The starting design was a 63-residue minibinder, modelled with its first helix and its first and third strands against the endoribonuclease YbeY from Mycobacteriales. None of these binders was made or assayed, so the structures and binding effects are all predictions.

Target sequence: MSIEFINESGYDGVNEEMLIDVCSYALGCLDVNPDAECTITAVDLDTIADLHVRWMDLEGPTDVMSFPMDELTPGASAGRPDAVEAGPAMLGDIVLCPEFAQRQATAAGHSLGHELALLTVHGCLHLLGYDHTTAAEEKEMFGLQNELLADWYEDLAARGVSYQPKPSGPKAFPDAAERAELDKEVPGGGI

Starting binder: RSKEVDVYVYVRDGRFYFVDNVDNPVFRRILRKRALLYLANSDNRSDFSADRLIKLRIRVYSF

This is the structural model for those sequences.
């Protein structure tokens, strides 16, 4: 995996090594091509709000946006279910807003690091085409997200690595309904 | 949540020009990668150094 991290947020509390580690872990678990490339960019509130209204027609900031690379759609058959290769060499971009994520972490009662790790896994799944437009899709995506994140903490423990302690409690690994409820308590939240 | 959007970019000498009055460097970086990849595809290649208006279809996700 070739994962680039760019911090343009002005937020010094973002752990680049952790975000690269969780992103690589999630993509590896999903059998993504080991030559795959991904960019993670941290941005401020104004920057992500601009992206949010421009691309989604939604006012205000958000926590994460994903921009999958379009190269595999035209004329490609690489996405067939029986293919050995999982996906494209260039997956695309994940854009995070650490200041907004801090608001979410505060509301949920866990660390910024945990929130950014959760959002990075969510962004990876979107790059791979997961979405949550139906109840079945929602259950699958949030279930996979939480499984990957929990397995990542076990992998950290096995390696003797700690970016933050594994959180406990119902808000740490939320399903879609729990996440929506938490988001109602976040100041300045879009959607 | 996702949306599919058509985006137009000018590419001149490997740089973005006239991309919707964008002063957002993240937006430009995202679009440039896609424009360059589009031009690298042999099916889309007509001129490597030409000034071009390129139409890109982009799927965007938010939480």
């Amino acid at each position: 995996m070739s994962i680039e991290f760019i911090n343009e947020s002005g937020y010094d509390g973002v752990n680049e090594e952790m975000l690269i580690d969780v992103c690589s872990y999630a993509l590896g678990c999903l059998d993504v091509n080991p030559d795959a490339e991904c960019t993670i960019t941290a941005v401020d509130l104004d920057t992500i709000a601009d992206l949010h209204v421009r691309w989604m027609d939604l006012e205000g900031p958000t926590d994460v946006m994903s921009f999958p690379m379009d190269e595999l759609t035209p004329g490609a058959s690489a996405g067939r279910p029986d293919a050995v290769e999982a996906g494209p060499a260039m997956l695309g971009d994940i854009v995070l807003c650490p200041e907004f994520a801090q608001r979410q972490a505060t509301a949920a009662g866990h660390s910024l690091g945990h929130e950014l790790a959760l959002l990075t896994v969510h962004g990876c799944l979107h790059l791979l085409g997961y979405d949550h437009t139906t109840a079945a899709e929602e259950k699958e995506m949030f279930g996979l997200q939480n499984e990957l994140l929990a397995d990542w903490y076990e992998d950290l423990a096995a390696r003797g690595v700690s970016y933050q302690p594994k959180p406990s409690g119902p808000k740490a690994f939320p399903d879609a309904a729990e996440r929506a409820e938490l988001d109602k308590e976040v100041p300045g939240g879009g959607i | 949540r996702s949306k599919e959007v058509d985006v137009y970019v000018y590419v001149r000498d490997g740089r973005f020009y006239f991309v919707d009055n964008v002063d957002n460097p993240v937006f430009r970086r995202i679009l440039r990668k896609r424009a360059l990849l589009y031009l690298a595809n042999s099916d889309n290649r007509s001129d490597f150094s030409a000034d071009r208006l390129i139409k890109l279809r982009i799927r965007v996700y938010s939480f």

The binder's Val5, Val7, Phe27, Leu31 and Val60 gathered around the target's Trp55, while its Lys33 and Arg34 formed salt bridges with the target's Asp93. Binder Tyr61 paired backbone to backbone with target Ser66, and the binder's C-terminal Phe63 lay among target residues including Val64, Leu119, His122 and Phe142.

Putting methionine in place of Phe27, in the binder's first helix, improved predicted binding. The phenylalanine had rested on the target's Leu51 and Trp55. Methionine kept both and also reached Phe67, while binder Arg59 picked up target Pro68. A flexible nonpolar chain probably fitted this hydrophobic patch better than a rigid ring. This became the best design so far.

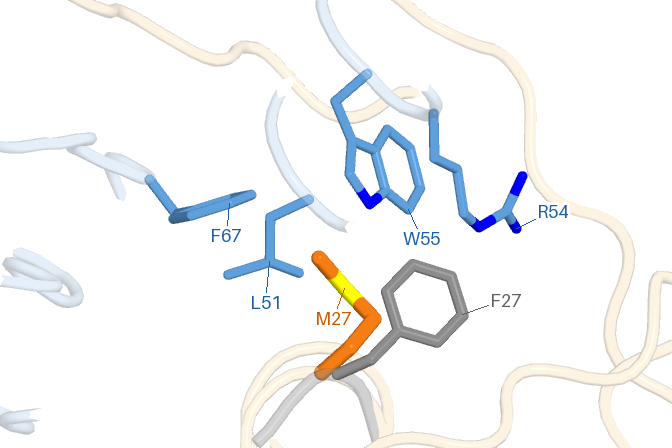
Methionine in place of Phe27 near Leu51, Trp55 and Phe67, with the old side chain gray, the new one orange and target residues blue. Throughout, dashed lines are the polar contacts of just the one model drawn; the text counts only contacts that most of the models share.

The predicted effect of tyrosine in place of Arg29, in the same helix, was about nil. It traded a salt bridge with the target's Glu8 for a hydrogen bond to Glu4 and stayed against Ile6. Elsewhere, binder Arg34 lost its hydrogen bond to the target's Pro68 backbone. One polar contact may have substituted for another, and Arg29 stayed.

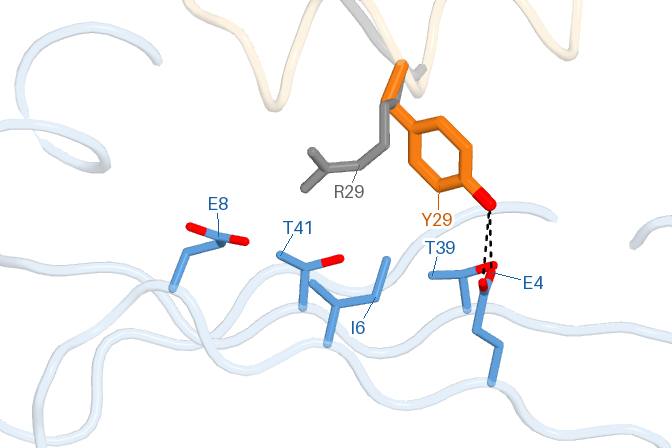
Tyrosine in place of Arg29, beside the target's Glu4, Ile6 and Glu8.

Glutamine in place of Arg57, on the binder's third strand, brought no real change in computed binding. The arginine had only grazed the target's Asp70, and glutamine found no lasting partner, so there was apparently little to lose. The edit was not kept.

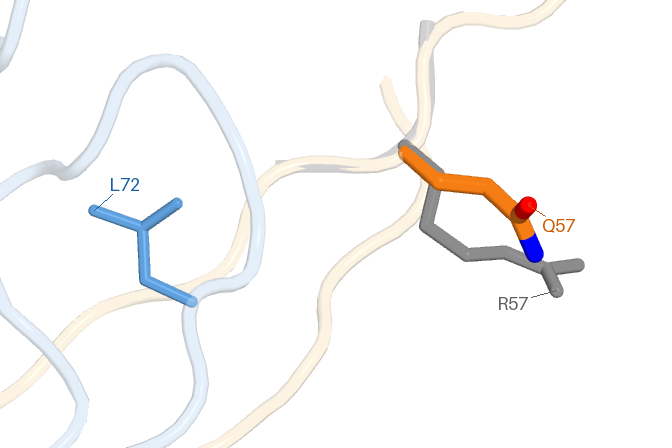
Glutamine in place of Arg57, with the target's Leu72.

The variant with glutamine in place of Ile30 and histidine in place of Tyr61 was predicted to lose affinity. In the helix, Gln30 still touched the target's Phe67 but no longer Asp93. On the third strand, His61 kept the backbone pairing and hydrogen-bonded to target His126, but gave up packing against Ser66 and Asp131. Binder Val26 also left target Thr41. A more polar residue on Phe67 or a smaller ring at 61 could each have hurt. The two were not tried separately, and both were dropped.

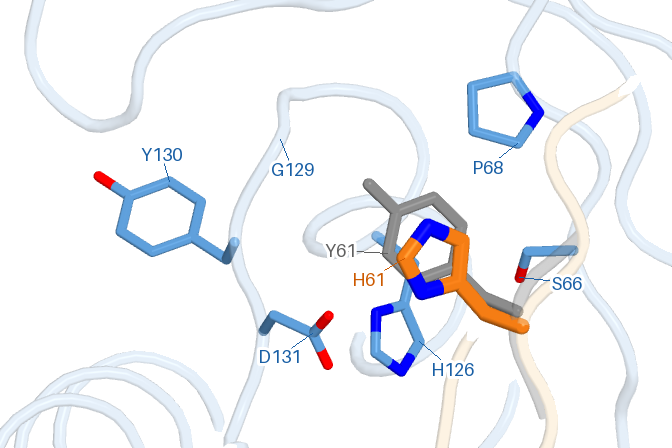
Histidine in place of Tyr61, near the target's Ser66, Pro68, His126 and Asp131.

With valine in place of Ile58 and tyrosine in place of Phe63, modelled binding stayed about level. Ile58, on the third strand, had hardly met the target's Phe67 and Asp70, whereas valine settled against Trp55. Tyr63 kept the old ring's neighbors, added target Leu118 and hydrogen-bonded to Gln145. The extra contacts brought no clear benefit, and neither edit was retained.

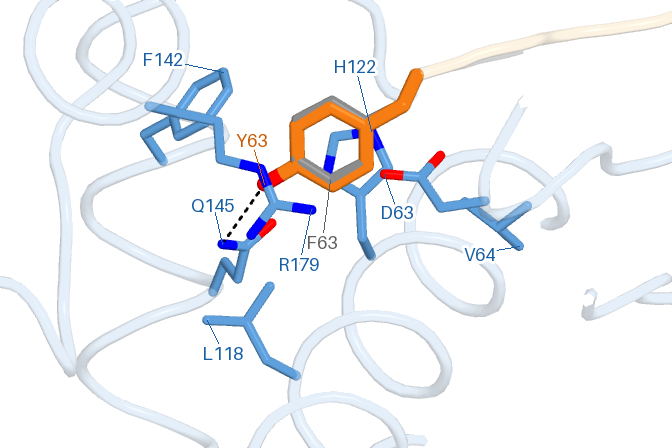
Tyrosine in place of Phe63, among the target's Val64, Leu118, His122, Phe142 and Gln145.

Tryptophan in place of Asp20, in a binder loop, also came out neutral in the prediction. The aspartate had by now only brushed the target's Arg54, and the new ring leaned on Trp55. Several binder residues already surrounded Trp55, so another may have had little to add. Asp20 remained.

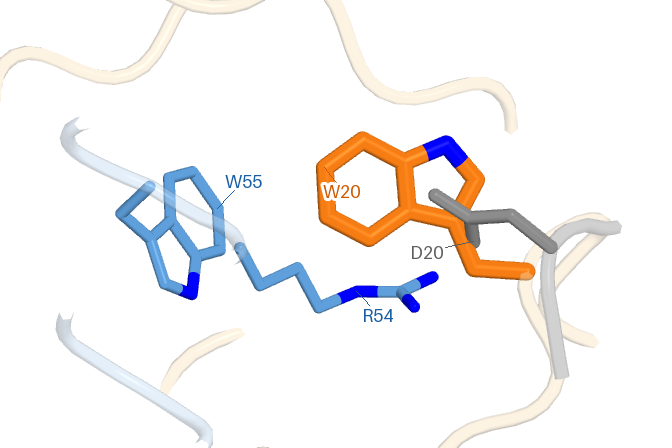
Tryptophan in place of Asp20, beside the target's Arg54 and Trp55.

Lysine in place of Arg1, at the start of the binder's first strand, was computed to match the best design so far. It preserved the positive charge and the contact with the target's Leu58, though a backbone hydrogen bond to Asp131 disappeared. That bond seemed to count for little, and the edit was set aside.

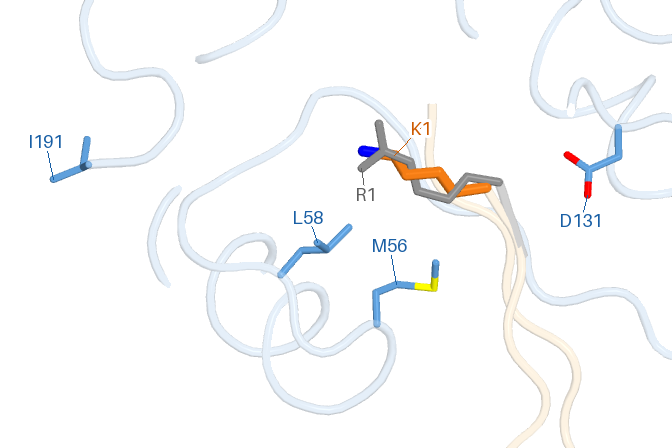
Lysine in place of Arg1, near the target's Met56, Leu58 and Asp131.

The variant carrying isoleucine in place of Val60 and threonine in place of Ser62 gained predicted affinity. Each edit added a carbon on the third strand. Ile60 met the same target residues as valine had: Trp55, Met56 and Phe67. Serine had touched only Met56, whereas threonine also lay against the target's His52 and hydrogen-bonded to both His52 and the target's own Thr62. Smaller contacts came and went elsewhere. Fuller packing and the new bonds were both plausible causes, but neither edit was isolated. Both were carried forward.

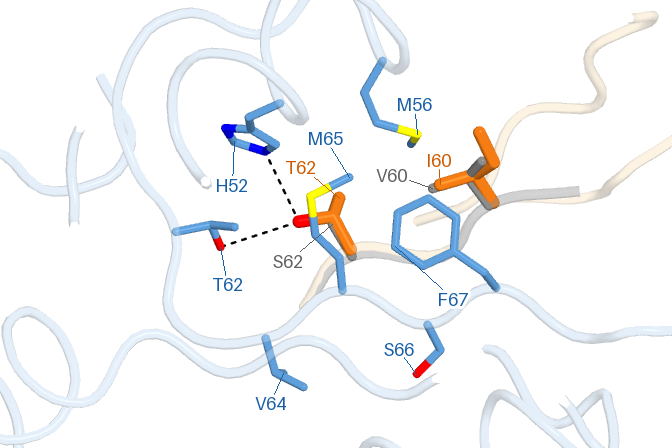
Isoleucine in place of Val60 and threonine in place of Ser62, near the target's His52, Met56, Thr62 and Phe67.

Giving the binder aspartate in place of Asn21 left expected binding much as it was. This loop residue went from skimming the target's Arg54 to having no stable contact, so the added charge found no partner. Binder Leu31 gained contact with target Trp55, but the edit was not adopted.

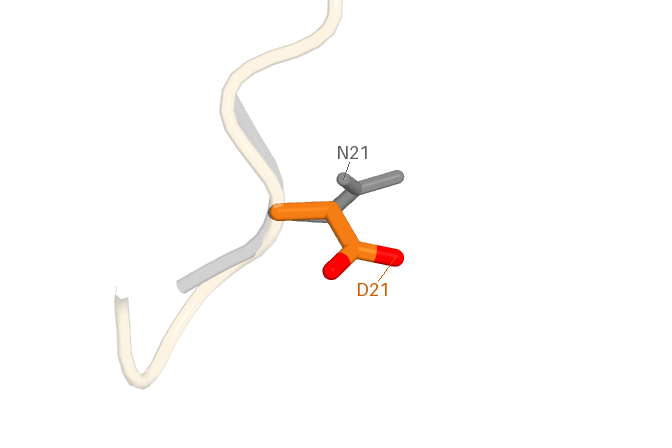
Aspartate in place of Asn21, with no target residue near enough to draw.

The predicted effect of histidine in place of Leu37, in the first helix, was favorable. Leucine had lain against the target's Met69 and Met90. Histidine gave up Met90, kept Met69, and both touched and hydrogen-bonded to Asp70, while binder Ile58 slipped off target Phe67. A ring that can donate a hydrogen bond likely suited a spot where a methionine adjoins an acid. This became the best design so far.

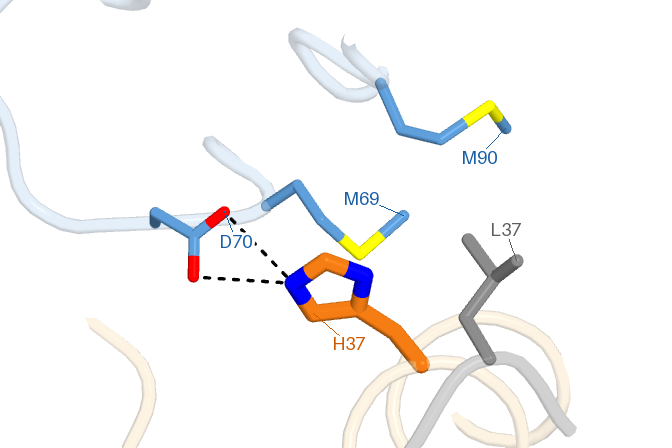
Histidine in place of Leu37, beside the target's Met69, Asp70 and Met90.

Aspartate in place of Ile60, together with methionine in place of Tyr61, was a large step backward in computed binding. Asp60 still sat against the target's Trp55, Met56 and Phe67, but now put a charge among nonpolar side chains, which usually costs a great deal because the charge must shed water. Met61 kept the backbone pairing but stopped packing on target Ser66. Binder Thr62 lost its bond to target His52 while gaining others. I suspect the charge most, though losing the aromatic ring may also have mattered. Both edits were discarded.

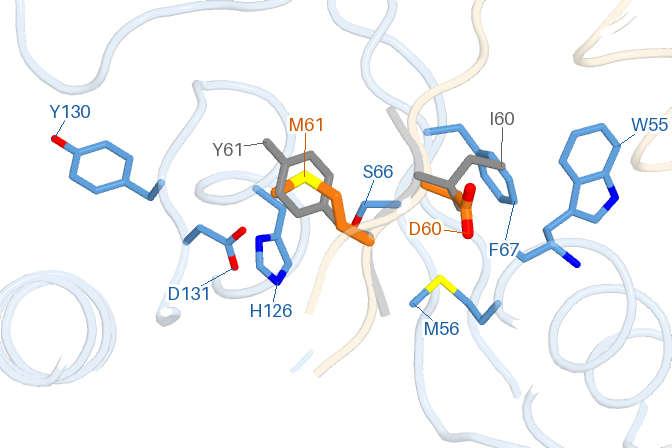
Aspartate in place of Ile60 and methionine in place of Tyr61, near the target's Trp55, Met56, Phe67 and His126.

The variant with arginine in place of Lys3, on the first strand, was predicted to hold about the same affinity. It stayed on the target's Met56 and exchanged a salt bridge with Asp57 for a hydrogen bond to the Trp55 backbone. That looked like an even trade, and Lys3 stayed.

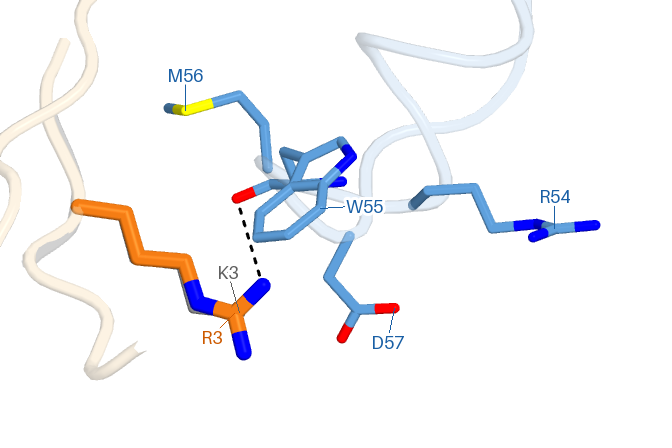
Arginine in place of Lys3, beside the target's Trp55, Met56 and Asp57.

With aspartate in place of the binder's Thr62, modelled binding scarcely moved. Aspartate kept the hydrogen bond to the target's His52 and the contact with Met56, but now only touched target Thr62. Binder Arg1 and Ser2 lost their bonds to target Asp131. Having a polar partner in His52 may explain why a charge was tolerated here. Threonine was retained.

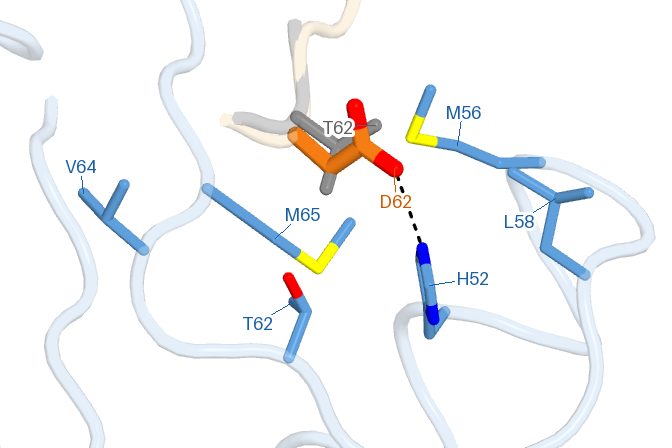
Aspartate in place of the binder's Thr62, near the target's His52, Met56 and Thr62.

Tyrosine in place of Phe63, this time alone, had essentially no predicted effect. The ring kept its packing and its backbone pairing with the target's Val64, lost a backbone bond to His132, and did not form the Gln145 bond seen earlier. The pocket seemed to accept either aromatic ring, and Phe63 stayed.

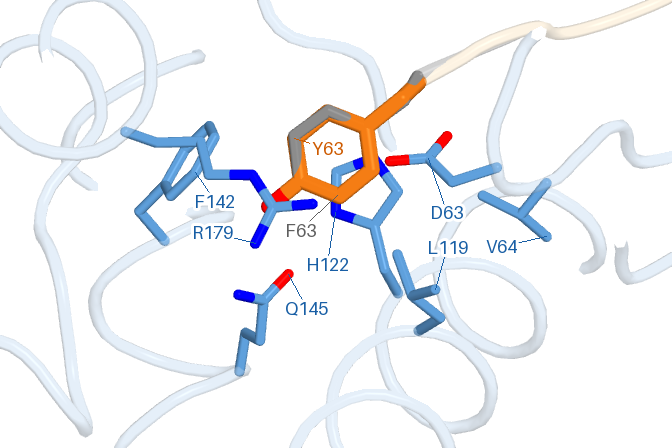
Tyrosine in place of Phe63, among the target's Val64, Leu119, His122 and Phe142.

Glutamine in place of Arg34, in the first helix, was computed to be on a par with the best design so far. It held on to the target's Met69 and the Pro68 backbone, but lost both the Asp93 salt bridge and its contacts with Phe67. The contacts did not really explain why this cost so little, although binder Lys33 remained available to Asp93. The edit was not kept.

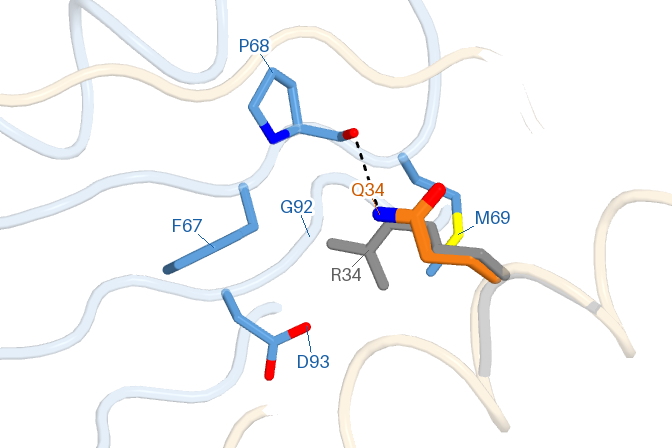
Glutamine in place of Arg34, near the target's Phe67, Pro68, Met69 and Asp93.

The variant combining arginine in place of Lys3 with aspartate in place of Thr62 was expected to bind about as well as the best design so far. This time Arg3 had both the target's Asp57 salt bridge and the Trp55 backbone bond. Asp62 again bonded to target His52, and binder Arg1 and Ser2 again lost their bonds to target Asp131. Two individually neutral edits remained neutral together, and neither was adopted.

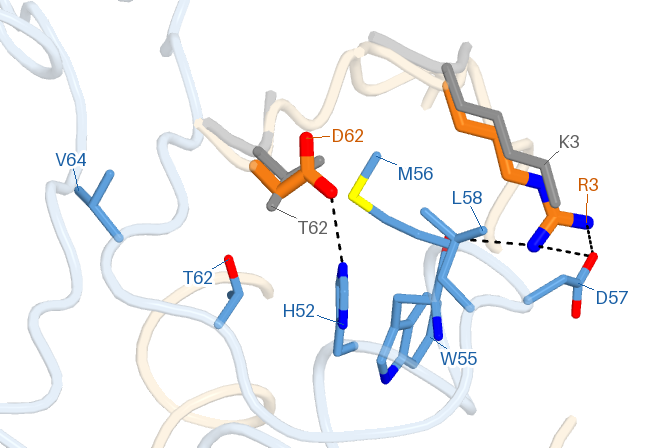
Arginine in place of Lys3 and aspartate in place of Thr62, near the target's His52, Trp55, Met56 and Asp57.

The best design overall carried Met27, His37, Ile60 and Thr62. It was predicted to bind far better than the starting design, with a confidently modelled interface.

Final binder: RSKEVDVYVYVRDGRFYFVDNVDNPVMRRILRKRALHYLANSDNRSDFSADRLIKLRIRIYTF

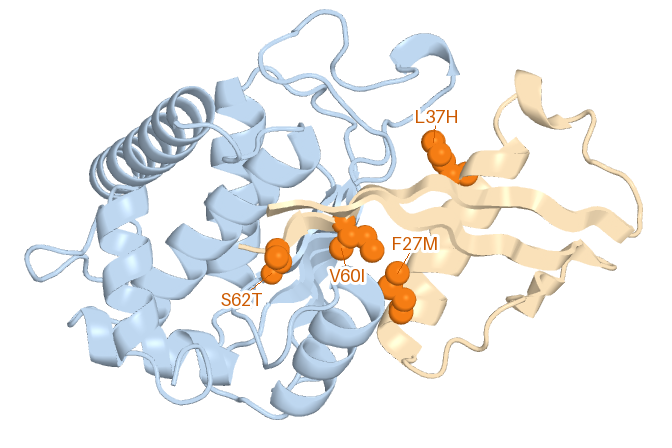
The whole final complex, with the target pale blue, the binder pale orange and the side chains that differ from the start as orange spheres.

For this target, the predictions favored nonpolar cover over Leu51, Trp55, Met56 and Phe67, supplied by the binder's Met27 and Ile60 along with Val5, Val7, Ile30 and Leu31. Beside that patch they favored polar side chains that also pack: histidine at binder position 37 for the target's Met69 and Asp70, and threonine or aspartate at binder position 62 for the target's His52. The binder's C-terminal end stayed paired with the target's Val64 and Ser66, with tyrosine at 61 and either phenylalanine or tyrosine at 63.

The changes to avoid were a charge at binder position 60, a polar residue at 30 and replacement of Tyr61, with the caveat that these were only tried in pairs. The substitutions tried at binder positions 1, 3, 20, 21, 29, 34 and 57 made little predicted difference, even when a salt bridge was lost.